Client: The target is the antitermination protein from Moraxellaceae: MGTDKRLHVLQVVNWKRFSAADWVIQYGVWLNTPTYGQAGAGGGDSSPLAVMIDKADTKKVRQATPIRPDLQINDIEARAVSKVLQEMLARIDLDESRCAWYLILRYEHEWTDKALSIMEQCTIPAARKKQKKALEYFKKRTGCL

The starting antibody Fv, numbered sequentially along each chain, is: VH: QVQLQQSGADLVRPGASVKLSCTASGFRRRLRHMHWVKQRPEQGLEWIGRIDPNFGEIKYAPKFQDKATLTADTSSNTAYLQLSSLTSEDTAVYYCGRFGVDASWGQGTTLTVSS VL: DIVMTQSQKLMSTSVGDRVSITCKASQIVGENLAWYQQKPGQSPKPLIYLISVRHTGVPDRFTGSGSGTDFTLTINNVQSDDLADYFCLQEFSTPFTFGAGTKLELK

Consultant: Every structure and binding outcome here is a computed prediction, and none is a measurement.

Client: With H: and L: marking the binder's heavy and light chains, do L:N32->D and L:L50->G together make it stick better?

Consultant: No, predicted binding is far worse. Both original side chains rest against the target's W101, and L:N32 also hydrogen bonds to it. The mutant has no reliable placement on the target. Aspartate brings a negative charge beside the tryptophan while glycine removes its hydrophobic cover, so either substitution could be responsible. The starting design remains the incumbent, the best so far.

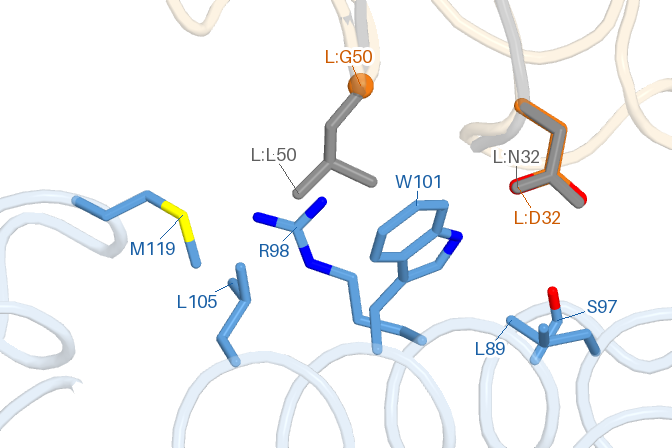
L:N32->D and L:L50->G are laid onto the earlier pose near target W101, with old side chains gray, new ones orange and target residues blue. Only one of the repeated predictions is pictured each time, with dashes for its possible hydrogen bonds; only those that persist from model to model count as bonds in the text.

Client: Does the mutant with H:D102->F and L:F92->S outperform the incumbent?

Consultant: No, it is predicted to underperform and is set aside. H:D102 only grazes the target's H109, whereas phenylalanine packs against it. But L:F92 lies across target A90, R91 and I92, and serine keeps just a faint touch on I92. The binder also shifts, and L:N32 stops packing against W101. Either the lost aromatic surface or the added heavy-chain bulk could explain the decline.

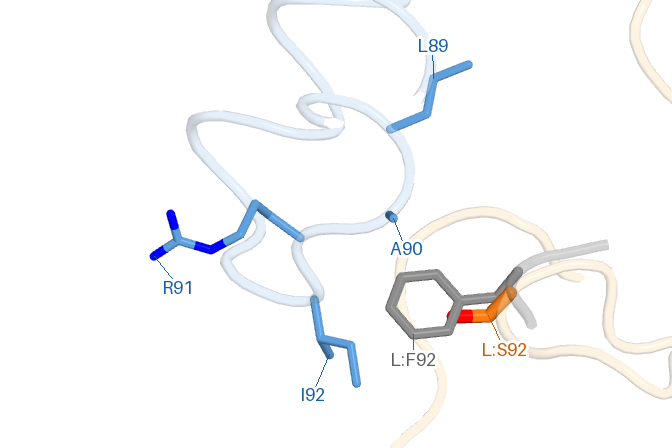
L:F92->S is shown with target L89, A90, R91 and I92.

Client: Does H:D102->W hurt binding?

Consultant: Yes, it badly hurts predicted binding, so aspartate stays. With tryptophan replacing the small acid that brushes target H109, no dependable bound arrangement emerges. Both mutants with an aromatic ring here fare worse, which suggests that this CDR-H3 position has little room for bulk, or that aspartate supports the loop's shape.

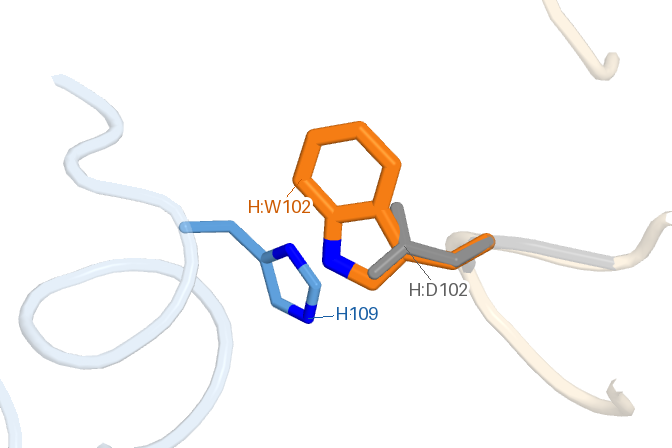
H:D102->W is laid onto the earlier pose beside target H109.

Client: Does L:F92->M improve binding, or is it a liability?

Consultant: Neither; it is predicted to be about neutral, and the incumbent stands. Methionine keeps the packing against target A90 and I92 but gives up R91, and L:N32 no longer packs against W101. A flexible hydrophobic side chain apparently does most of the ring's job.

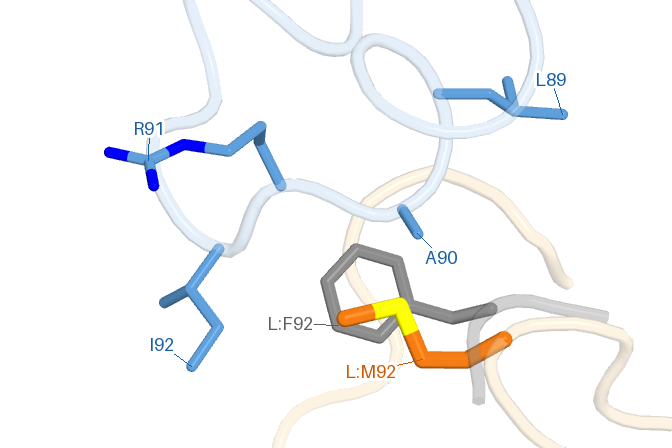
L:F92->M is shown against target L89, A90, R91 and I92.

Client: Is binding preserved with H:G26->A and H:R29->H?

Consultant: No, predicted binding is sharply reduced, and neither is kept. H:G26 has no steady target contact, while H:R29 packs against target N32 and hydrogen bonds to H109 and the E108 backbone. The mutant cannot be placed with confidence. Histidine may fit poorly, or alanine may restrict a bend in CDR-H1 that glycine allows; the pair does not separate these possibilities.

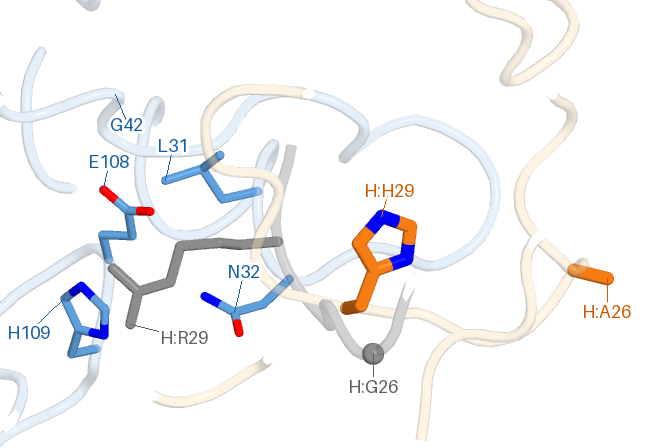
H:G26->A and H:R29->H are shown with target L31, N32, G42, E108 and H109.

Client: What is the verdict on L:G30->N with L:N32->M?

Consultant: Beneficial, by prediction, and this mutant becomes the incumbent. L:G30 hardly reaches target L94, but asparagine hydrogen bonds to the backbone of R91 and I92 and packs against I92, L94 and S97. Methionine at L:32 gives up the hydrogen bond to target W101 and lies against both W101 and L89. Elsewhere, L:E31 gains packing with L94, H:R30 loses its bond to the T33 backbone, and L:F92 loses R91. An amide suits exposed backbone and methionine suits a hydrophobic patch, so both may help, but the credit belongs to the pair.

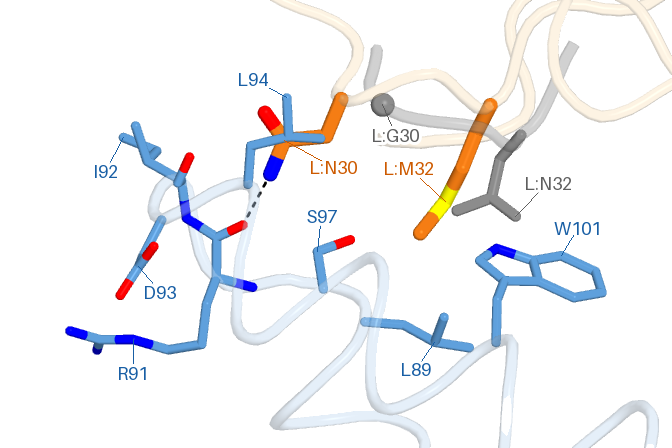
L:G30->N and L:N32->M are shown with target L89, R91, I92, L94, S97 and W101.

Client: Do H:L31->Y and L:Y49->V make the binder hold on better?

Consultant: No, they make modelled binding worse and are dropped. H:L31 lightly touches target Y36, and the framework residue L:Y49 lightly touches W111; neither replacement holds a steady contact. The binder shifts, and although H:R30 regains its bond to the T33 backbone, H:F27 leaves Y36 and L:N30 loses its bond to the I92 backbone. Such faint original contacts explain little, so the effect may be indirect, through loop positioning.

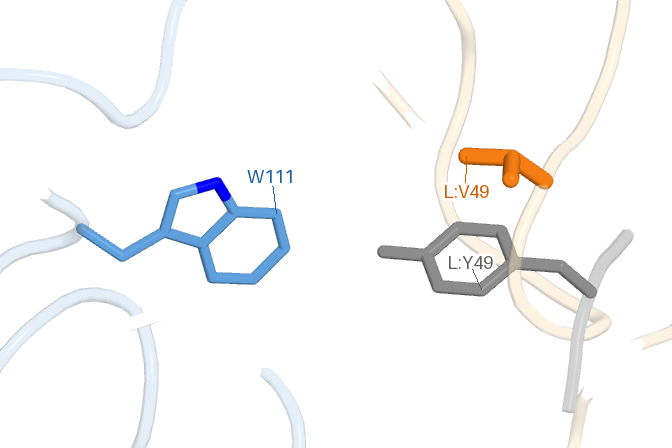
L:Y49->V is shown beside target W111.

Client: Does the L:M32->Y mutant outperform the incumbent?

Consultant: No, it is predicted to underperform by a wide margin, so methionine stays. Tyrosine still packs against target L89 and W101, and even adds hydrogen bonds to S97 and W101. However, the pose moves, L:N30 loses its bond to the I92 backbone, and H:F27 trades Y36 for Q38. The local contacts do not account for the drop. The rigid ring may fit only by displacing the binder, at a cost the extra hydrogen bonds cannot repay.

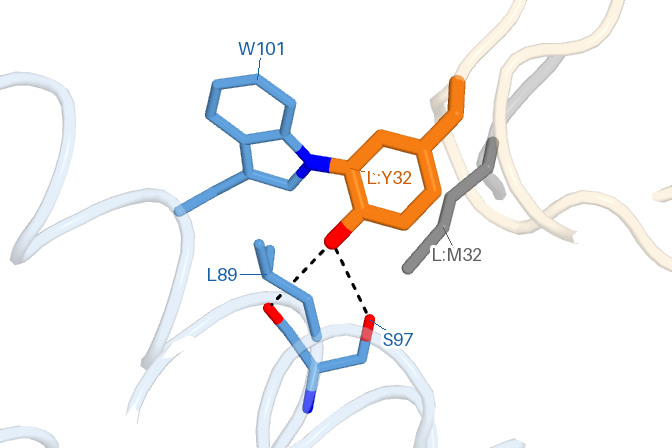
L:M32->Y is shown with target L89, S97 and W101.

Client: Do H:R30->T and H:H33->L hurt binding?

Consultant: Yes, they severely hurt computed binding, and the incumbent is unchanged. H:R30 packs against target W30, L31 and T35, and hydrogen bonds to the backbone of W30 and L31, while H:H33 merely skims Q86. No trustworthy pose remains. Threonine's short reach is a plausible cause, though the leucine may contribute.

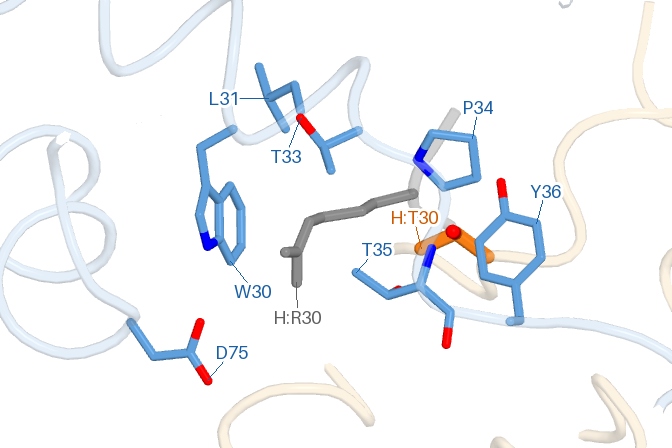
H:R30->T is laid onto the earlier pose near target W30, L31, T35 and D75.

Client: Is H:R29->G an improvement or a liability?

Consultant: It improves predicted binding and joins the incumbent. Arginine packs against target N32 and H109 and hydrogen bonds to H109 and the E108 backbone, whereas glycine only brushes the stretch from L31 to P34. The gains lie with its neighbours: H:R30 forms a salt bridge with target D75, and H:R32 forms one with E108 while giving up hydrogen bonds to Y27 and S82. H:F27 also leaves Y36. Glycine probably lets the loop settle so that these arginines reach the acids. The earlier setback with H:G26->A and H:R29->H therefore seems due more to what is introduced than to losing arginine.

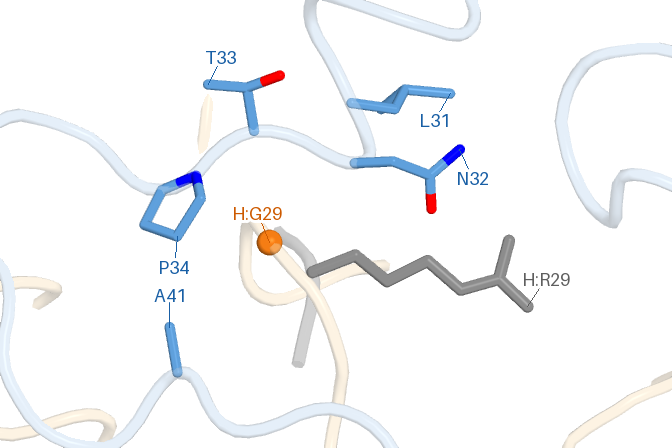
H:R29->G is shown near target L31, N32, T33 and P34, with the old binder laid onto the new pose.

Client: Is binding preserved with H:H33->F and L:M32->N?

Consultant: No, it is predicted to fall steeply, and both are discarded. H:H33 has no steady contact in the incumbent, and phenylalanine only just reaches target W101. Returning L:32 to asparagine loses the packing against L89 and W101 without restoring the original hydrogen bond. The binder shifts, and the salt bridge from H:R30 to D75 breaks. Losing methionine's hydrophobic contact plausibly matters, but the new ring could also disturb CDR-H1.

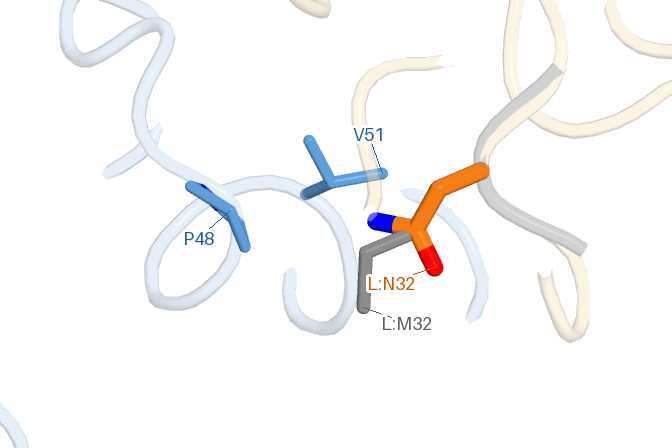
L:M32->N is shown with target P48 and V51, with the old binder laid onto the new pose.

Client: What is the verdict on H:R30->K with L:M32->N?

Consultant: Strongly detrimental in the prediction, so the incumbent holds. H:R30 engages target W30, L31 and D75, and L:M32 covers L89 and W101; the mutant finds no convincing pose. Lysine keeps the charge but lacks arginine's flat, multiply hydrogen-bonding tip. That may matter, but with L:M32->N also present, lysine cannot be singled out.

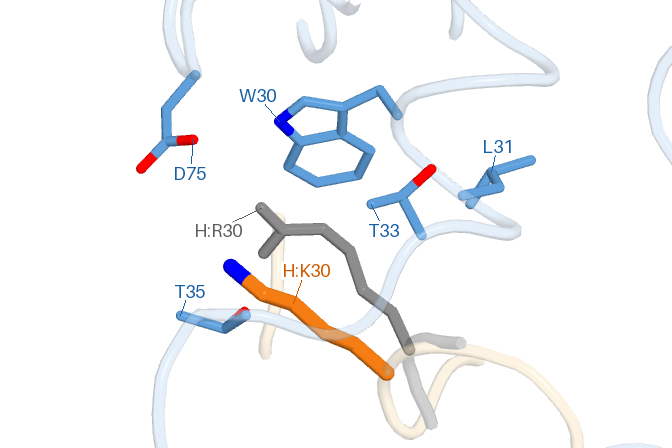
H:R30->K is laid onto the earlier pose near target W30, L31 and D75.

Client: Does H:F55->E make the binder stick better?

Consultant: No, expected binding is far worse, and phenylalanine stays. Its ring, in CDR-H2, sits against target W30, A78 and R79, and with glutamate the complex cannot be modelled reliably. Although R79 offers a positive charge, H:E57 already pairs with it. This patch appears to need nonpolar surface more than a second acid.

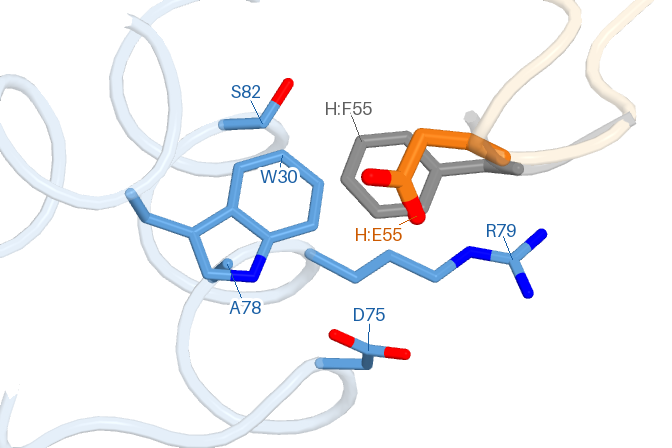
H:F55->E is laid onto the earlier pose near target W30, A78 and R79.

Client: Does the mutant with L:E31->L and L:F96->Y outperform the incumbent?

Consultant: No, they are predicted to perform alike, so neither substitution is adopted. L:E31 packs against target L94 and forms a salt bridge with R98. Leucine loses the bridge but packs against L94, R98 and W101, and L:L50 gains contact with L105. Neither aromatic residue at L:96 steadily touches the target. The added packing may offset the lost charge pair.

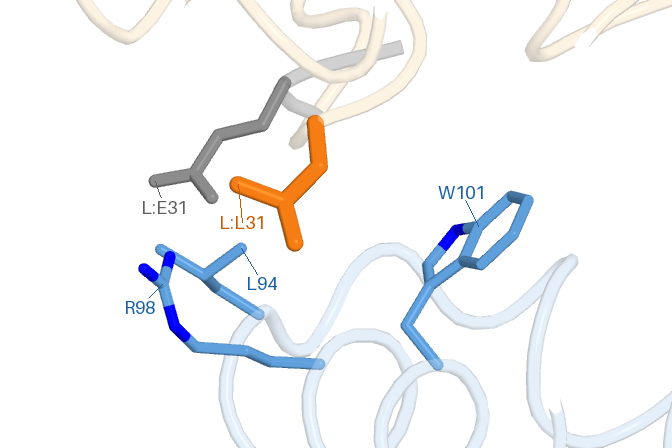
L:E31->L is shown with target L94, R98 and W101.

Client: Does L:E31->L alone hurt binding?

Consultant: No, predicted binding is essentially unchanged, and the incumbent keeps glutamate. Leucine exchanges the contact with target L94 and the R98 salt bridge for packing against R98 and W101. The bridge thus seems replaceable, and L:F96->Y appears to add little to the previous mutant.

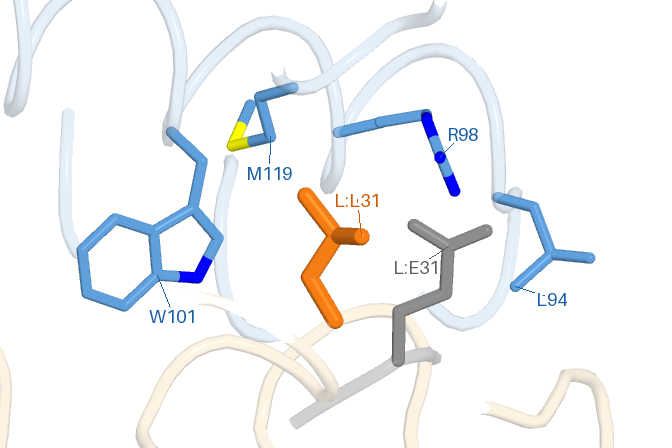
L:E31->L is shown with target L94, R98, W101 and M119.

Client: Which design is best overall?

Consultant: The one carrying H:R29->G, L:G30->N and L:N32->M. It is predicted to bind far better than the start, with a confidently modelled interface. Its sequence is: VH: QVQLQQSGADLVRPGASVKLSCTASGFRGRLRHMHWVKQRPEQGLEWIGRIDPNFGEIKYAPKFQDKATLTADTSSNTAYLQLSSLTSEDTAVYYCGRFGVDASWGQGTTLTVSS VL: DIVMTQSQKLMSTSVGDRVSITCKASQIVNEMLAWYQQKPGQSPKPLIYLISVRHTGVPDRFTGSGSGTDFTLTINNVQSDDLADYFCLQEFSTPFTFGAGTKLELK

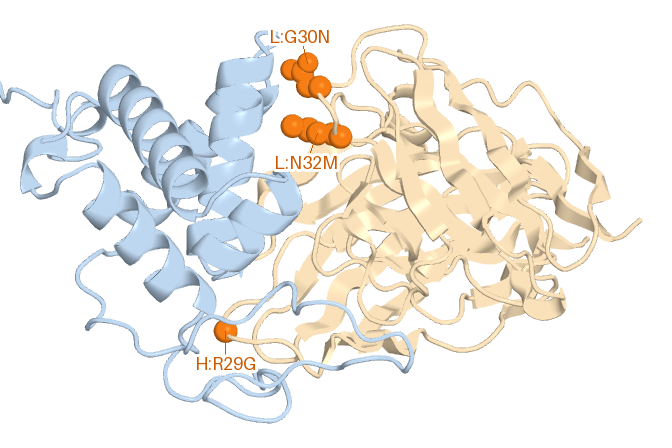
The whole final complex shows the target in pale blue and the binder in pale orange, with side chains that differ from the start as orange spheres.

Client: What does this target want from a binder?

Consultant: The predictions favor covering its tryptophans W30 and W101, with polar contacts around each. On the W30 side, they favor a hydrophobic ring at H:55 and arginines at H:30 and H:32 that reach target D75 and E108, apparently helped by glycine at H:29. H:N54 also rests against W30 and H:E57 pairs with R79, though these two and H:R32 are never varied.

On the W101 side, they favor asparagine at L:30, bonding to the target's R91 and I92 backbone, together with flexible, hydrophobic methionine at L:32, against L89 and W101. L:L50 and H:V101 complete the cover. There is latitude at L:92, where phenylalanine or methionine serves, and at L:31, where glutamate or leucine does.

They disfavor glutamate at H:55, tryptophan at H:102 and tyrosine at L:32. Less certainly, because the evidence comes from paired substitutions, they also disfavor replacing H:R30, putting an acid at L:32, or shrinking L:L50 or L:F92. Throughout, they favor side chains that let the neighbouring contacts form over those that add contacts of their own while displacing the binder.